# A helical minibinder on the hairpins of a DUF3127 domain

The surface under study belongs to a DUF3127 domain-containing protein from the Bacteroidota/Chlorobiota group. It consists mainly of two β-hairpins, where exposed aromatic rings lie among long, positively charged side chains. A 63-residue helical binder covers both. All structures and binding outcomes described here are computed, and none has been measured.

Target: MEISGNIIQVLPLQSGEGKNGPWKKQDFVIETESQYPKKVCISMWGDRIDENMIKVGNGVTASIDVESREYNGRWYTDVRAWKLEASTAGEGGDDISAPADIPAAVEGEDDLPF

Starting binder: SYNFERAMQYLSLFELFRYYNEGLSKKELVEEFVEYVKKQVGEDETELIEMIREMYYDYLDQQ

Predicted complex (target, then binder):
């Protein structure tokens, strides 16, 4: 599934060394373009992180997996992007003035697509 | 509690950490992740650190 918006925040990169190689996780927040803008925190993992594209002010379309995990009756939902594309969001118009209306996601971890 | 929510927020990073540490025992995995968290938040965050350790052992036992 896909979600589009403008990046409004980039969180600190998390990284380290594992037994099976280095790992990294980049979180960022998009704001959807609609009458009622929504904020969605999205995670990307590993080599698919595009540092040039993940900057405040950029319009993007993210291909995402949404998954929840449960612990002791509490549910935690992750929105993880496996592909990120530049977007000049705008719905059939010459001006980009209205945000898309996309449901908000909660923070959480999804399994990698691999 | 505040520290419970902080501990829950580490779960998505823990799953990434698990992926890059396949082959570690449950004990090795949790304790190495705890060492990473200590470096991030400081060793004086003893309540948070112990809550992550306990929660993540329990989390793995439920899988």
């Amino acid at each position: 599934m896909e979600i589009s918006g403008n990046i409004i925040q980039v969180l600190p990169l998390q990284s380290g060394e594992g037994k099976n190689g280095p790992w990294k996780k980049q979180d960022f927040v998009i704001e959807t373009e609609s009458q009622y803008p929504k904020k969605v925190c999205i995670s990307m993992w590993g080599d698919r992180i595009d540092e040039n594209m993940i900057k405040v002010g950029n319009g993007v379309t993210a291909s995402i997996d949404v998954e929840s995990r449960e612990y002791n009756g509490r549910w935690y939902t992750d929105v993880r992007a496996w592909k990120l594309e530049a977007s000049t969001a705008g719905e059939g118009g010459d001006d980009i003035s209205a945000p898309a209306d996309i449901p908000a996601a909660v923070e959480g971890e999804d399994d990698l697509p691999f | 509690s505040y520290n419970f929510e902080r501990a829950m927020q580490y779960l998505s990073l823990f799953e990434l950490f698990r992926y890059y540490n396949e082959g570690l025992s449950k004990k090795e995995l949790v304790e190495e992740f705890v060492e990473y968290v200590k470096k991030q938040v400081g060793e004086d965050e003893t309540e948070l650190i112990e809550m992550i350790r306990e929660m993540y052992y329990d989390y793995l036992d439920q899988q």

One target hairpin carries Trp23 and a loop through Lys19 and Asn20, with Trp45 on a nearby strand. The other presents Tyr71, Arg74 and Tyr76. Each round changes the working design, the best binder so far, and is judged against it.

## The first helix and its neighbours

Looking at F4M+Y19I in round 1, the predicted binding verdict is favorable. Binder Met4 keeps the phenylalanine's contact with target Arg74 but lets go of Tyr71. At binder position 19, tyrosine lay against target Leu112, whereas isoleucine meets Trp45. A branched hydrocarbon suits an indole ring, though either change could supply the gain. Both enter the working design.

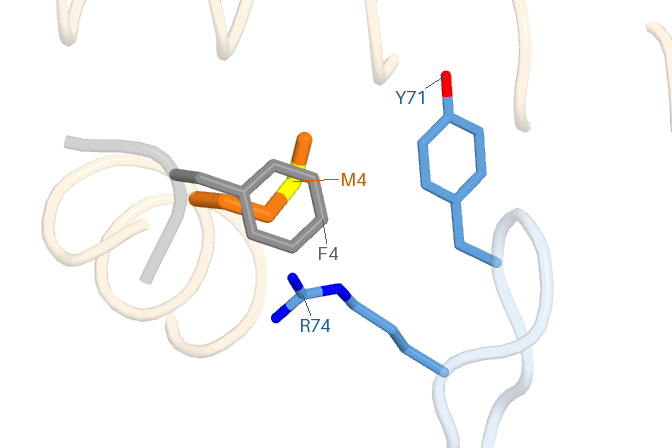
F4M beside target Tyr71 and Arg74, with the old side chain gray, the new one orange and target residues blue. Dashes in these pictures mark polar contacts in a single prediction; only those that persist from model to model count as bonds in the text.

Should Y36H+D58M be adopted in round 2, the target is expected to be held more weakly. Binder His36 still touches target Trp23, as tyrosine did. Met58, however, cannot reproduce the aspartate's hydrogen bond to target Tyr71 and only grazes that ring, which binder Met8 also leaves. A looser hold on Tyr71 is a plausible cause, and the pair is dropped.

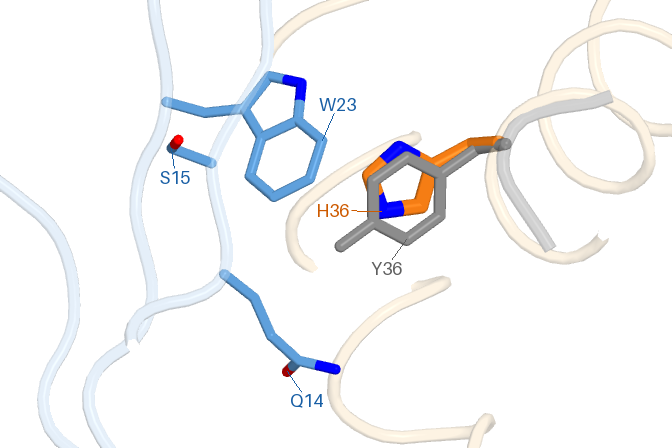
Y36H near target Gln14, Ser15 and Trp23.

The call for Y20P+E22F in round 3 is that predicted binding falls steeply. Binder Tyr20 made backbone hydrogen bonds with target Lys19 and Asn20, and the Glu22 backbone also bonded to Asn20. The variant cannot be placed reliably. Proline lacks an amide hydrogen and strains helices, so it may disrupt this pairing, although Phe22 could contribute. Neither is kept.

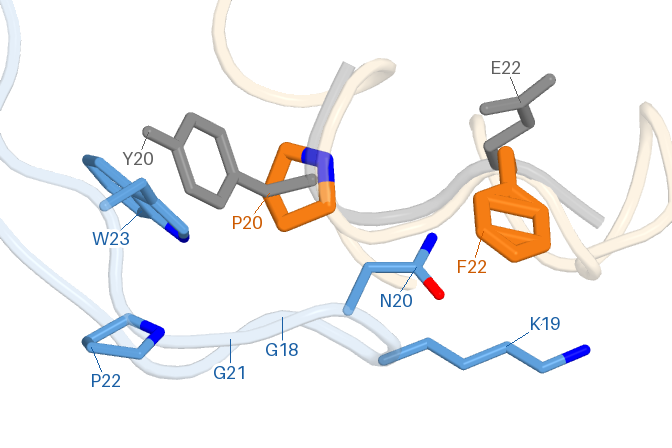
Y20P+E22F laid onto the earlier design's pose, by the target loop from Gly18 to Trp23.

Modelled binding after E5H+L16V, in round 4, is weaker. Binder His5 replaces a salt bridge to target Arg74 with a hydrogen bond, and Met4 loses touch with that arginine. Val16 reaches the same target residues as leucine: Trp23, Lys25 and Trp45. Lost charge pairing or the shorter side chain's looser fit could be responsible, and both changes are discarded.

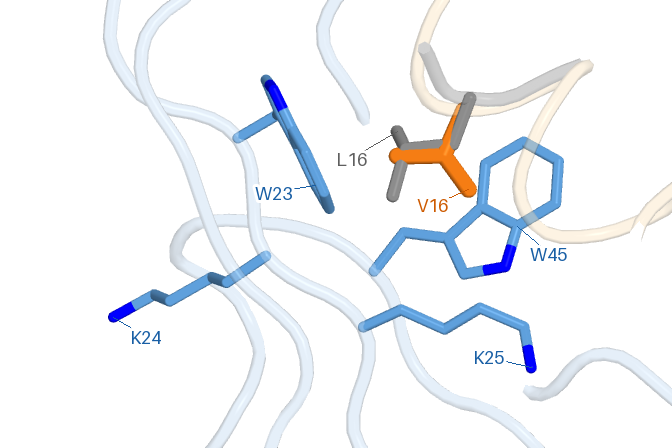
L16V among target Trp23, Lys24, Lys25 and Trp45.

For E22S+Y36F in round 5, the computed verdict on binding is unfavorable. Binder Ser22 retains the backbone bond to target Asn20 and adds another hydrogen bond to it, while Phe36 rests against Trp23 much as tyrosine did. These contacts do not explain the decline. The working design stands.

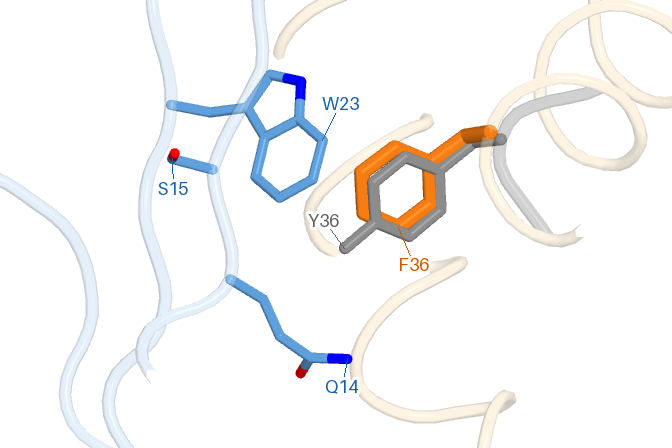
Y36F near target Gln14, Ser15 and Trp23.

## The site between the tryptophans

With L16A+D58N in round 6, the target is predicted to be held far more weakly. No dependable model of the complex emerges. Binder Leu16 spanned target Trp23, Lys25 and Trp45, a space that alanine's methyl group probably cannot fill. Asn58 meanwhile removes the charge from a hydrogen-bond partner of target Tyr71. The pair is rejected.

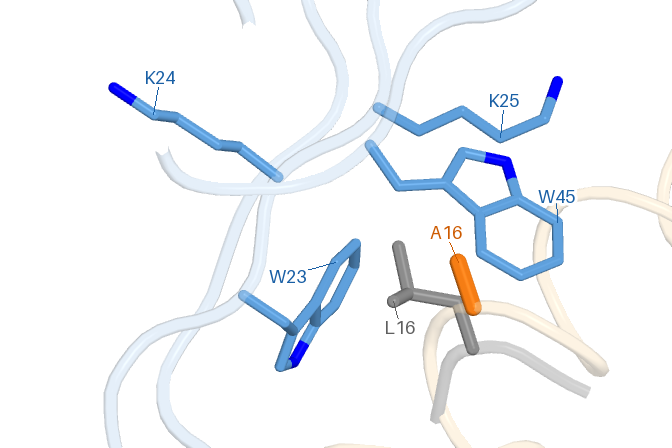
L16A with target Trp23, Lys24, Lys25 and Trp45.

The call for L16F alone in round 7 is that computed binding is sharply down. Binder Phe16 still meets both target tryptophans but touches Lys24 in place of Lys25. The single change shows that this position matters, and suggests that a broad, rigid ring fits poorly where a branched chain fits well. Leucine stays.

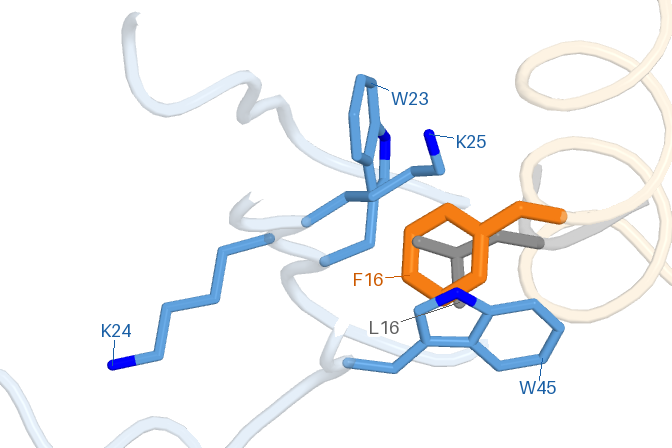
L16F with target Trp23, Lys24, Lys25 and Trp45.

Predicted binding after S12E+L16A, in round 8, is much weaker, and the binder's placement is uncertain. Binder Ser12 only brushed target Lys25, Trp45 and Asp78. Glutamate could crowd that spot or repel the aspartate, but the loss of Leu16, shared with round 6, may be explanation enough. Neither change is retained.

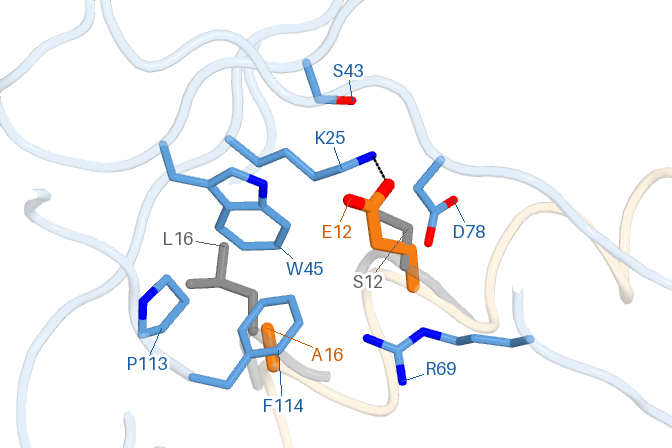
S12E+L16A, with target residues including Lys25, Trp45, Arg69 and Asp78.

## The Lys19 loop and the interface margins

Looking at Y20Q in round 9, the predicted binding verdict is neutral. Binder Gln20 gives up the tyrosine's contacts with target Gly21 and Pro22, but preserves the Trp23 contact and the backbone bonds to Lys19 and Asn20. The main chain appears to matter more here than the ring. With no clear gain, the working design keeps tyrosine.

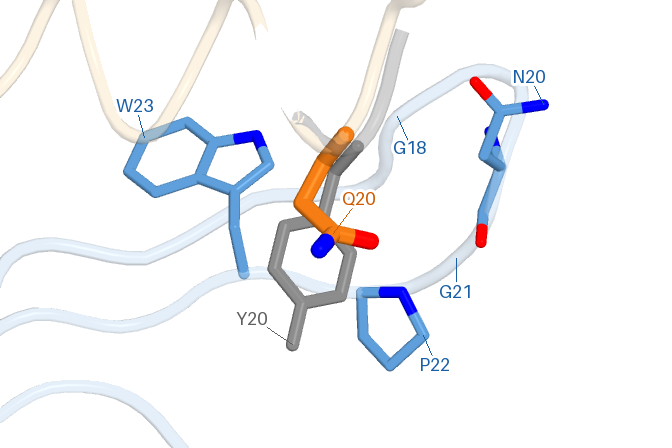
Y20Q against target Asn20, Gly21, Pro22 and Trp23.

Should Y20Q+L24K be adopted in round 10, the target is expected to be held more tightly. Binder Gln20 behaves as before, Lys24 lies along target Lys19 as leucine did, and Leu16 gains a contact with the target's own Lys24. Since Y20Q alone was neutral, L24K makes the difference, at least alongside glutamine. Two neighbouring lysines offer no charge attraction, so a small shift in seating may be the reason. Both changes are carried forward.

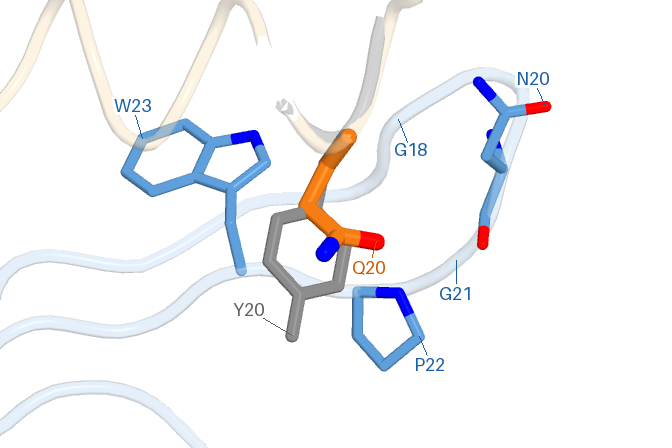
Y20Q, from the paired change, near target Gly18, Asn20, Pro22 and Trp23.

The call for R6S in round 11 is that modelled binding is essentially flat. Neither arginine nor serine at binder position 6 makes a lasting contact with the target, which fits the indifference. Arginine remains.

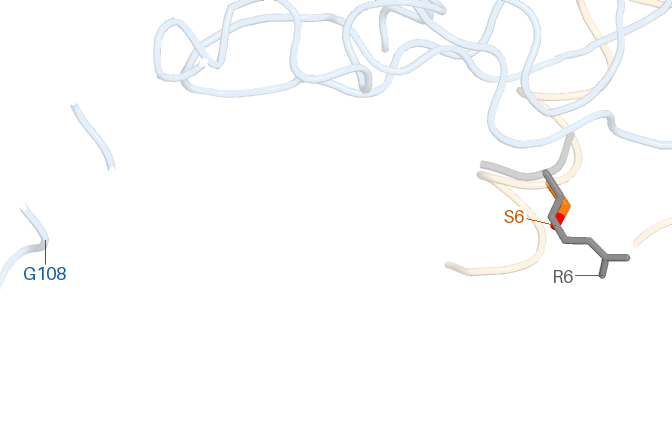
R6S with target Gly108.

Computed binding after I19Y+Q20Y, in round 12, is weaker. Binder Tyr20 recovers target Gly21 and Pro22, but Tyr19 abandons Trp45 and merely skims Asn20. Binder Met8 also loses target Tyr76, and Leu16 loses target Lys24. Because the exchange at position 20 was neutral earlier, the loss of isoleucine is the likelier cause. The two reversions are set aside.

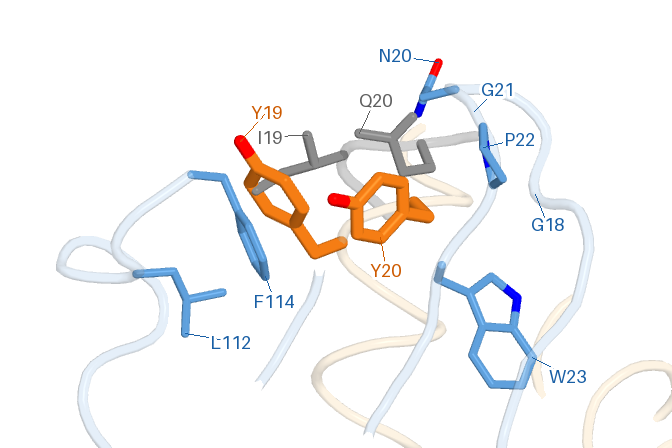
I19Y+Q20Y, with target residues including Asn20, Pro22, Trp23 and Leu112.

## The Gln14 edge and the aromatic patches

For Q40E in round 13, the predicted binding verdict is favorable. Gln40, on the binder's second helix, had no steady partner. Glutamate lies against target Gln14 and hydrogen-bonds to it, probably because a carboxylate accepts a bond from an amide more strongly than a neutral group does. Glu40 joins the working design.

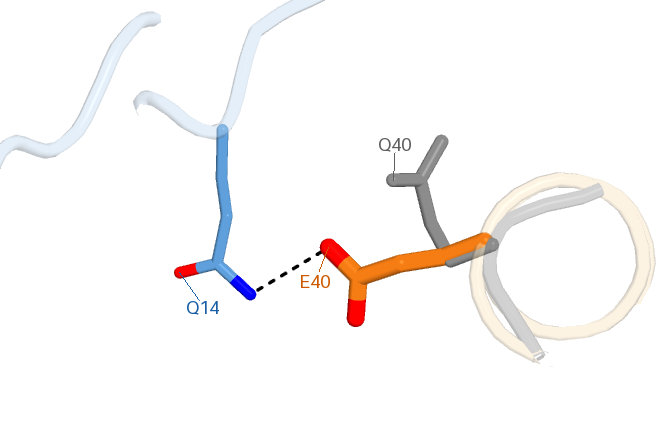
Q40E beside target Gln14.

With M8H+F17L in round 14, the target is expected to be held far more weakly. Binder Met8 lay across target Tyr71, Arg74 and Tyr76, and Phe17 leaned on Trp23. The variant finds no trustworthy position on the target. A shorter, more polar histidine and the loss of a ring may weaken the grip on both hairpins at once, though their shares cannot be separated. Both are declined.

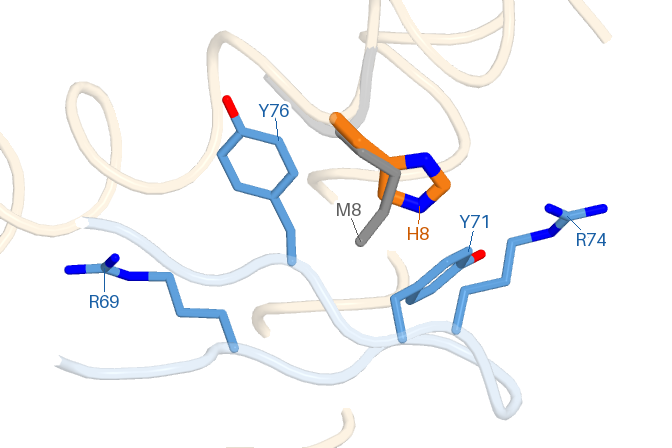
M8H laid onto the earlier design's pose, with target Arg69, Tyr71, Arg74 and Tyr76.

The call for E40R in round 15 is that predicted binding is down. Binder Arg40 still touches target Gln14, but its hydrogen bond goes to the backbone of target Leu13 instead. Together with round 13, this suggests that the site prefers a negatively charged acceptor to a positively charged donor. Glutamate is retained.

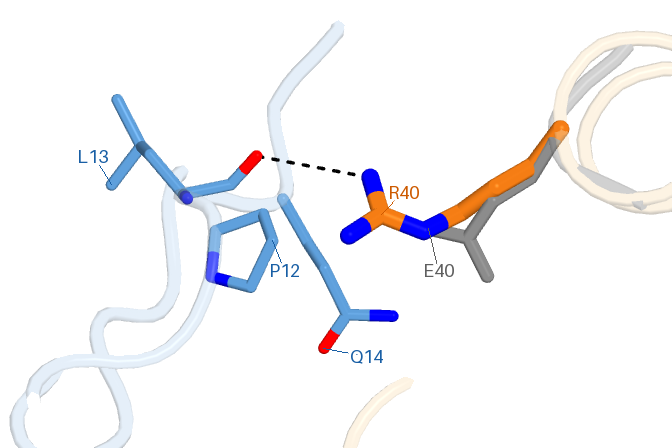
E40R near target Pro12, Leu13 and Gln14, with the old binder laid onto the new pose.

Modelled binding after L13D+L16W, in round 16, is far weaker, with no credible arrangement of the complex. Binder Leu13 covered target Gln14, Trp23 and Lys25, next to Leu16 in its site between the tryptophans. Aspartate would bring a charge into this largely nonpolar contact, and tryptophan is bulkier still than the phenylalanine of round 7. Either could be disruptive, and neither is kept.

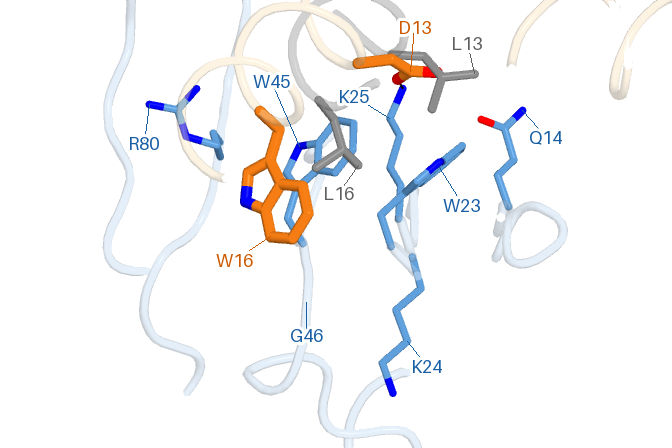
L13D+L16W, with target residues including Gln14, Trp23, Lys25 and Trp45.

## What the surface asks of a binder

The best design overall comes from round 13 and carries F4M+Y19I+Y20Q+L24K+Q40E. Its interface is modelled with confidence, and its predicted binding is far better than that of the starting design.

Final binder: SYNMERAMQYLSLFELFRIQNEGKSKKELVEEFVEYVKKEVGEDETELIEMIREMYYDYLDQQ

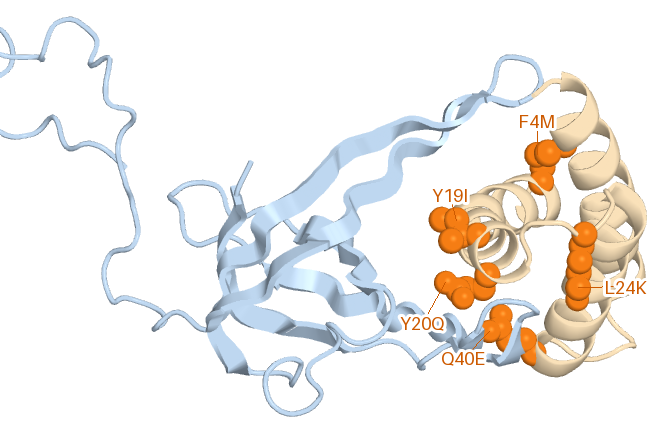
The final complex, with the target pale blue, the binder pale orange and side chains that differ from the start as orange spheres.

The predictions favor a well-fitted nonpolar face against target Trp23 and Trp45, formed by binder Leu13, Leu16, Phe17, Ile19 and Tyr36. Leu16 is the best-supported requirement: every variant with a smaller or an aromatic residue there fares worse, though only phenylalanine was tried alone.

At the other hairpin, they favor keeping binder Met8 across the target's tyrosines, Met4 and the Glu5 salt bridge at Arg74, and the Asp58 hydrogen bond to Tyr71, all on evidence from paired changes. At the target's Lys19 loop, they favor intact backbone bonds from binder positions 20 to 22, with Gln20 accompanied by Lys24. Opposite target Gln14, they favor glutamate at binder position 40.

The predictions argue against a ring or a cavity at binder position 16 and arginine at 40. More tentatively, they also discourage proline at 20 and polar replacements at 8 or 13.